The target is a nucleotidyltransferase from Alphaproteobacteria, possibly just one domain of the full protein.

Target sequence: MMHPFYDNKINLEGIKYLFELLSAYQMGTVSLPVLADKLDTARSGLIFPEKEWLDTYCKFWGAIEECNALALDAGQTSVLPEHQQFLDDTVIKLQRFFSNTFPVQNQSKV

The starting design is a 70-residue minibinder: GPRFSPLFRRFIFLRLEKILRKRYRRQGLSEAETEAALAARRPAIAALVDEIDARFPDRDEIRRYLFFLR

The site is helical and rich in acidic residues, including the target's D40, D55, E65, E66 and D73. Among them lie nonpolar surfaces around L54, Y57, C58 and W61, and around A69 and L70. The binder meets this site with its first and third helices.

All structures and outcomes here are computed predictions, with no binding measurements behind them. Each mutant is compared with the parent sequence, meaning the best design up to that point.

## Mutant 1: F4H

With F4H, the binder is predicted to end up binding better. Position 4 sits in a loop, where neither side chain keeps steady contact with the target. Elsewhere, the binder's R70 gains a salt bridge to the target's D40, while its R64 stops packing against the target's D55. No direct contact explains the gain, but F4H joins the parent sequence.

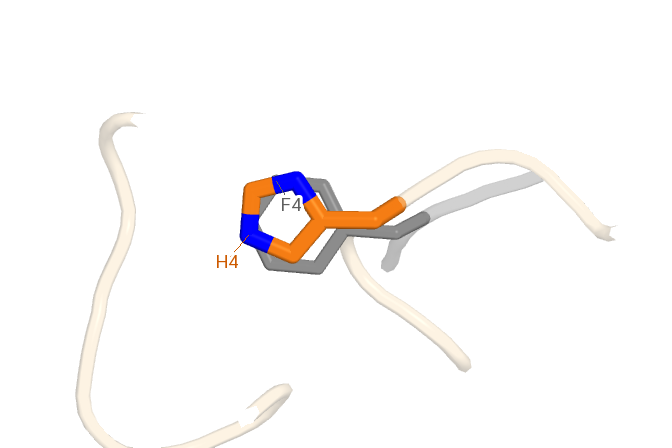
F4H, with no target residue near enough to draw; close-ups show the old side chain in gray, the new in orange and target residues in blue. Only one of the repeated predictions is pictured each time, with dashes for its possible hydrogen bonds; the text follows the consensus of the predictions, so the two can differ.

## Mutant 2: R10Q

Set against the parent sequence, R10Q is predicted to be far weaker. In the first helix, R10 rests on the target's L70 and forms a salt bridge with its D73. Glutamine keeps the packing and hydrogen-bonds to D73, but it is neutral, which suggests that the positive charge matters. R10 stays.

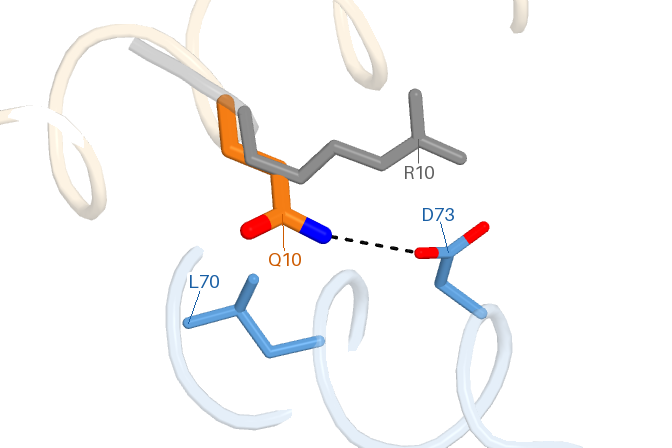
R10Q with the target's L70 and D73.

## Mutant 3: L66G

The predicted result for L66G is much worse binding. This third-helix leucine only grazes the target's W61, yet with glycine the binder has no reliable placement on the target. Glycine removes the side chain and tends to loosen helices, so the damage may be to the binder's own structure. L66 is kept.

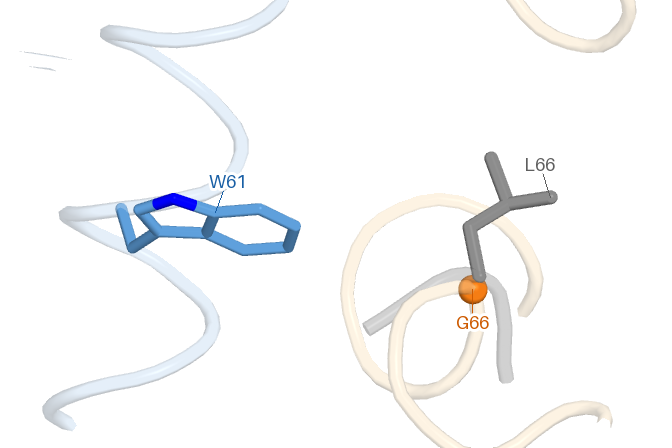
L66G beside the target's W61.

## Mutant 4: L7M, F11H and R64Y

With L7M, F11H and R64Y applied, binding is expected to be greatly reduced. In the first helix, M7 settles against the target's L70, which leucine only brushed, and H11 lies on its E65 and E66 as phenylalanine did. In the third, Y64 trades a salt bridge with the target's D55 for a hydrogen bond and packing. The binder's R15 also loses its salt bridge to E65. Weaker charge pairing may contribute, but no single mutation can be blamed, and none is kept.

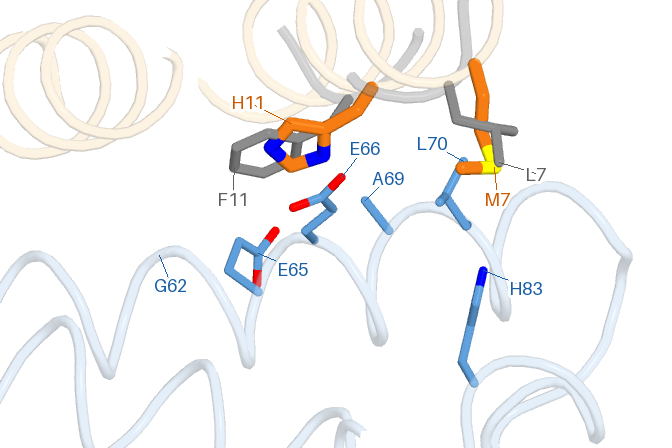
F11H and L7M near the target's E65, E66, L70 and H83.

## Mutant 5: R15A, R63E and F67L

For R15A, R63E and F67L together, we'd expect binding far weaker than the parent sequence's. The first helix's R15 bridges to the target's D40 and E65 and leans on W61. In the third helix, R63 pairs with the target's E66, and F67 nestles against D40, R43, Y57, C58 and W61. The mutant has no dependable binding position. Lost charge, reversed charge and a smaller hydrophobic group could each contribute, and all are discarded.

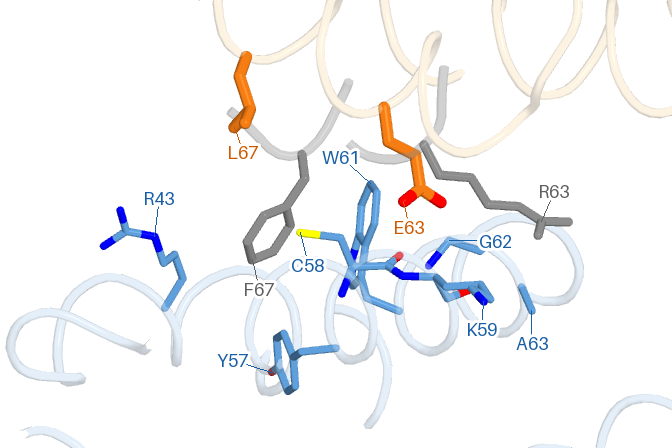
F67L and R63E, laid onto the earlier design's pose, near the target's Y57, C58, W61 and G62.

## Mutant 6: L14V

As for L14V, the modelled binder ends up binding much worse. Both side chains reach from the first helix to the target's A69 and D73, so the contacts don't explain the drop. Valine is shorter and less suited to helices, either of which might matter. Leucine remains.

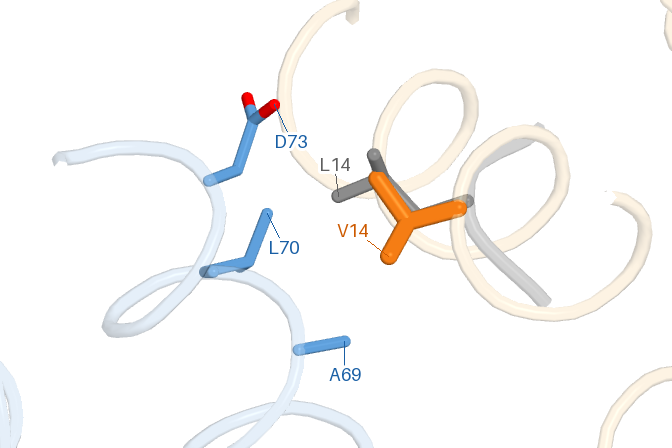
L14V with the target's A69, L70 and D73.

## Mutant 7: L7E

Compared with the parent sequence, L7E is predicted to be stronger. Leucine only skims the target's E66, L70 and H83, whereas glutamate lies against L70 and hydrogen-bonds to H83. Those contacts seem to outweigh placing a negative charge near E66. L7E is carried forward.

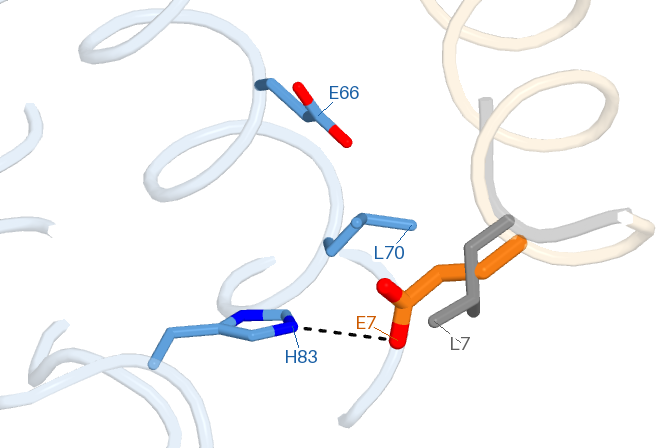
L7E with the target's E66, L70 and H83.

## Mutant 8: D60E

D60E comes out worse than the parent sequence in predicted binding. Either acid in this third-helix position rests against the target's K59, and the binder's R59 even gains a salt bridge to the target's E66. The contacts offer no reason for the loss, and D60 stays.

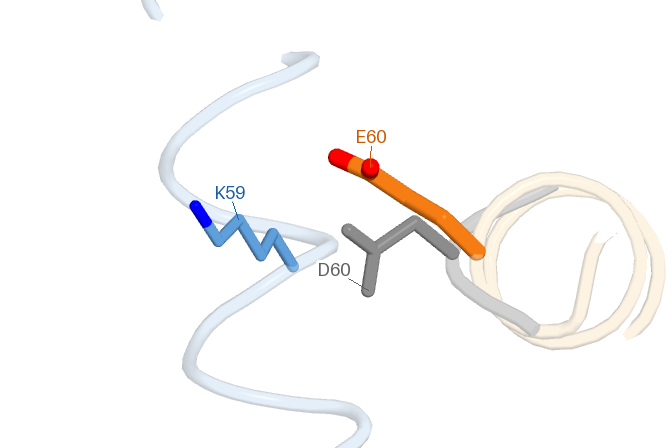
D60E beside the target's K59.

## Mutant 9: R10L

With R10L in place, predicted binding is sharply reduced. Leucine preserves the contact with the target's L70 but cannot pair with its D73. Since glutamine also fared badly, neither packing nor a neutral hydrogen bond appears to replace the salt bridge. Arginine is retained.

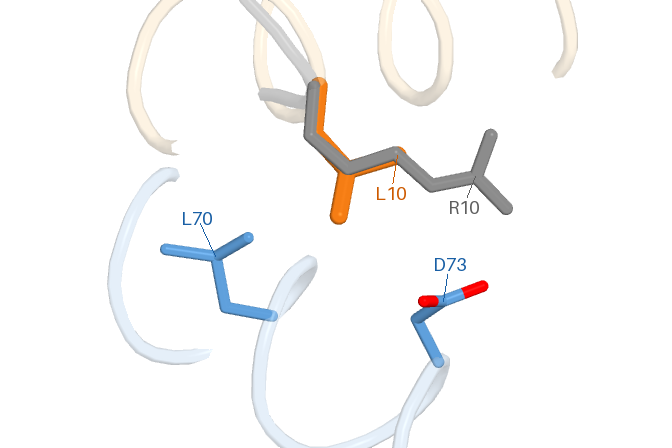
R10L with the target's L70 and D73.

## Mutant 10: F67E

We'd expect the F67E mutant to bind far more weakly than the parent sequence. Glutamate finds a salt bridge with the target's R43, but sits near its D40 and gives up the packing on Y57 and W61. The binder shifts, and its R15 loses the salt bridges to D40 and E65. This largely nonpolar patch seems a poor home for an acid, so F67 stays.

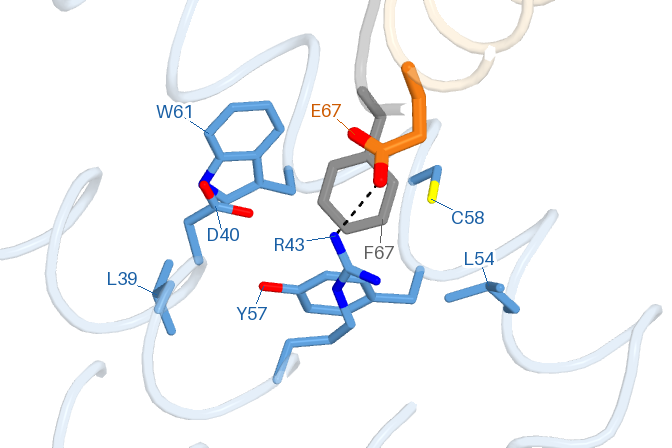
F67E among the target's D40, R43, Y57, C58 and W61.

## Mutant 11: F11L

With F11L, the binder ends up with much worse predicted binding. Phenylalanine lies across the target's E65 and E66, whose side chains have nonpolar stems beneath their charged tips. With leucine, no convincing bound arrangement emerges. Being hydrophobic is apparently not enough here, and the broad, flat ring may be what fits. F11 is kept.

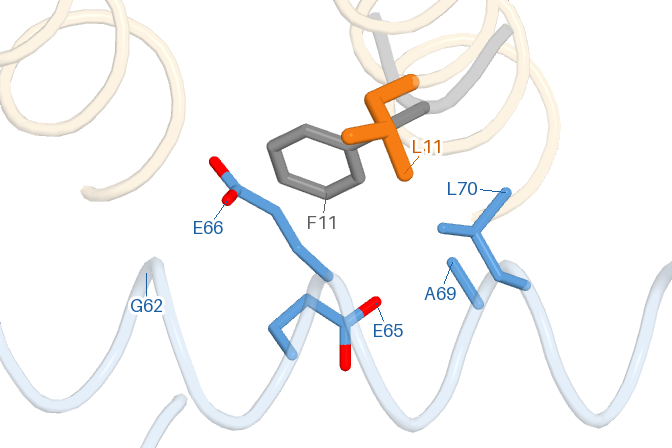
F11L near the target's E65, E66 and A69.

## Mutant 12: L48A, R63Y and F68L

Against the parent sequence, the combination of L48A, R63Y and F68L is predicted to be stronger. Position 48, in the second helix, has no lasting target contact either way. Y63 keeps arginine's packing on the target's G62 and A63, extends it to K59, and swaps the salt bridge with E66 for a hydrogen bond. L68 gives up phenylalanine's contacts with the target's L54 and C58.

Meanwhile, the binder's R59 pairs with E66 and its R64 packs against C58. A tyrosine ring plausibly suits the flat surface over a glycine and an alanine, but its contribution is not isolated. All three mutations enter the parent sequence.

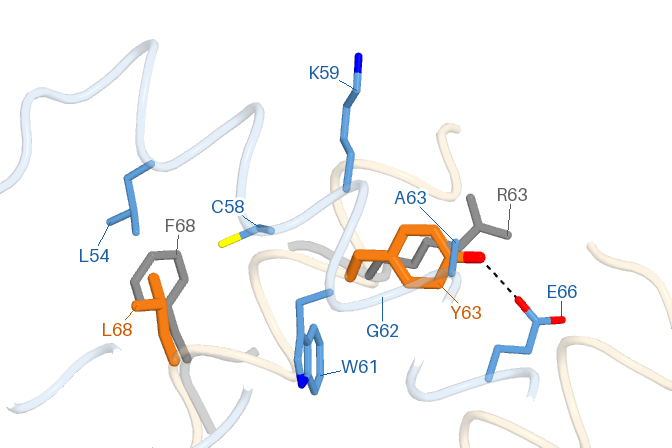
R63Y and F68L near the target's L54, C58, K59, G62, A63 and E66.

## Mutant 13: F11T

The prediction for F11T is much worse binding. Threonine touches the target's E66 and L70 but loses phenylalanine's hold on E65 and A69, and the binder's R15 no longer pairs with E65. As with leucine, a smaller side chain seems unable to stand in for the ring. F11 remains.

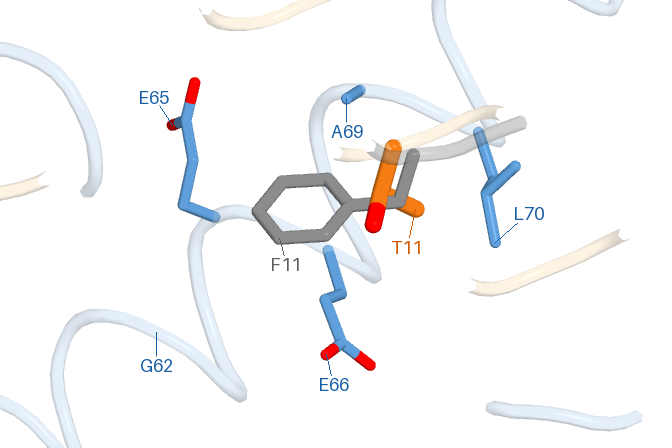
F11T with the target's E65, E66, A69 and L70.

## Mutant 14: D60E

With D60E applied to the current parent sequence, binding is presumably maintained. Glutamate again lies against the target's K59, just as aspartate does. The earlier penalty may therefore depend on the surrounding sequence, though the contacts don't show how. With nothing gained, D60 stays.

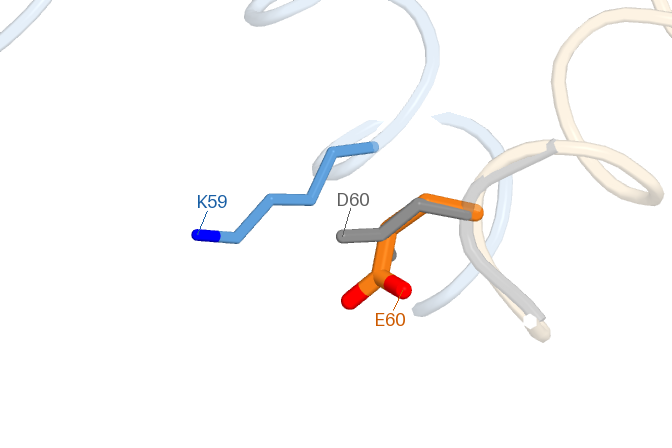
D60E next to the target's K59.

## Mutant 15: K18A, R59F and D60S

For K18A, R59F and D60S combined, we'd expect binding well below the parent sequence's. The first helix's K18 pairs with the target's E65, the third helix's R59 pairs with its E66, and D60 touches its K59. The mutant cannot be placed with confidence. Removing positive charges that face acids is a likely cause, though the mutations can't be separated. None is adopted.

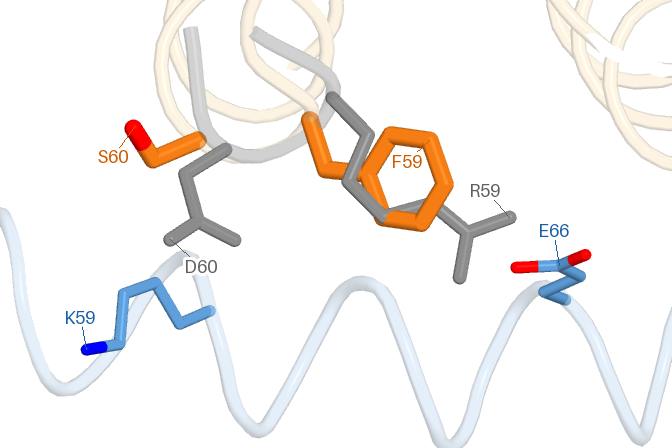
D60S and R59F, laid onto the earlier design's pose, with the target's K59 and E66.

## Mutant 16: F67V

As for F67V, the binder is expected to end up binding worse. Valine still touches the target's C58 and W61, but no longer reaches D40, R43 or Y57. The drop is milder than with glutamate in an earlier parent, consistent with a patch that prefers nonpolar groups, especially large ones. Phenylalanine stays.

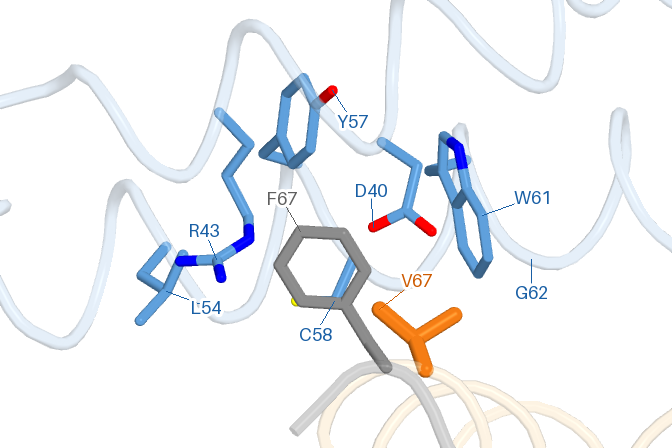
F67V among the target's D40, R43, Y57, C58 and W61.

## Mutant 17: L14F, R15D and R64T

Next to the parent sequence, the mutant with L14F, R15D and R64T is predicted to be weaker. F14 keeps leucine's contacts with the target's A69 and D73. D15 forfeits arginine's salt bridges and puts a negative charge near the target's E65, although the binder's K18 picks up D40. T64 loses the salt bridge to the target's D55 and hardly reaches C58. Poorer charge matching is a plausible explanation, but the blame can't be assigned, and all three are dropped.

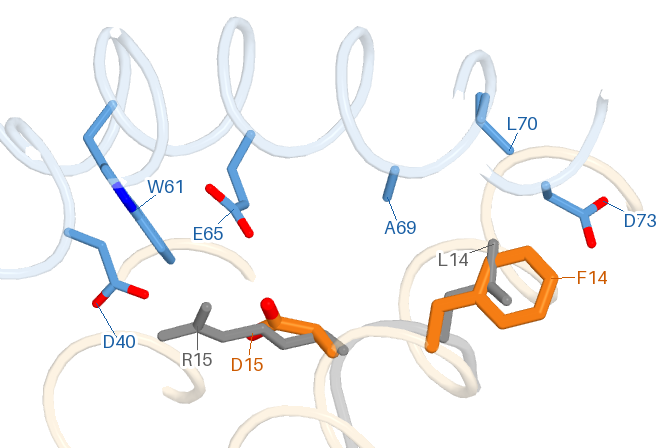
L14F and R15D near the target's D40, E65, A69 and D73.

## Mutant 18: D60P

D60P comes out about equal to the parent sequence in predicted binding. Proline rests against the target's K59 as aspartate does, so a negative charge seems unnecessary here. Proline often disrupts helices, but this position is near the start of one, where it is more easily accommodated. The parent sequence is unchanged.

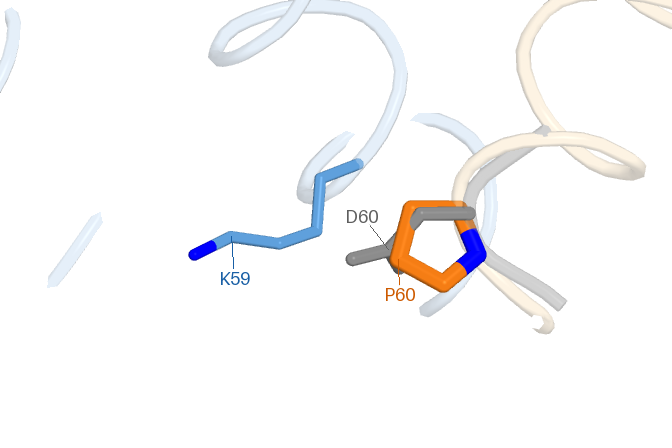
D60P beside the target's K59.

## Mutant 19: R15E

With R15E applied, binding is predicted to be reduced. Glutamate loses arginine's salt bridges to the target's D40 and E65 and its contact with W61, and instead lies against the like-charged E65. This lone mutation supports the idea that position 15 should be positive. R15 is kept.

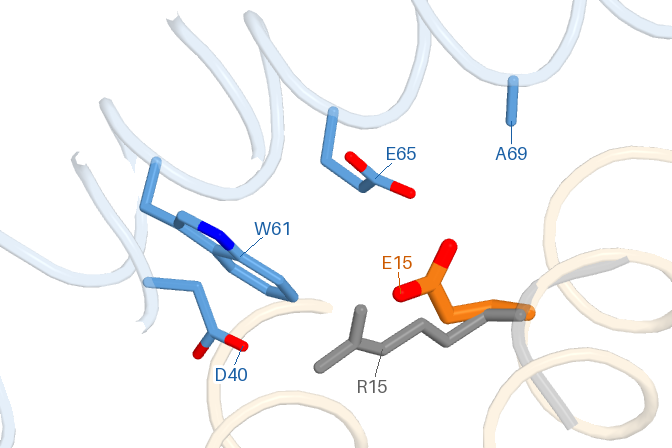
R15E with the target's D40, W61 and E65.

## What this target wants

The best design overall is mutant 12, carrying F4H, L7E, L48A, R63Y and F68L. It is predicted to bind far better than the starting design, with a confidently modelled interface.

Final sequence: GPRHSPEFRRFIFLRLEKILRKRYRRQGLSEAETEAALAARRPAIAAAVDEIDARFPDRDEIYRYLFLLR

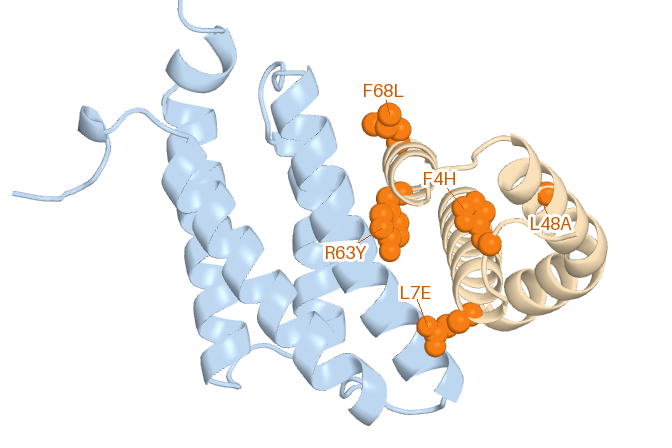
The final complex, with the target in pale blue, the binder in pale orange and side chains that differ from the start as orange spheres.

The predictions favor positive charges facing the target's acids, most clearly the binder's R10 at D73 and R15 at D40 and E65. Its K18, K22, R59, R64 and R70 extend that pattern, though none was changed alone. They also favor phenylalanine at binder position 11, over the target's E65, E66 and A69, and at position 67, against its Y57, C58 and W61.

Glutamate is favored over leucine at binder position 7, where it reaches the target's H83. Tyrosine at 63 and histidine at 4 belong to the best design, but the first was never isolated and the second has no steady contact. Position 60 appears fairly tolerant, without any substitution offering a gain.

The changes to avoid, by these predictions, are neutralizing R10, making position 15 or 67 acidic, and shrinking F11 or F67. The leucines at 14 and 66 are also worth keeping, since valine and glycine, respectively, carry large predicted costs that target contacts alone do not explain.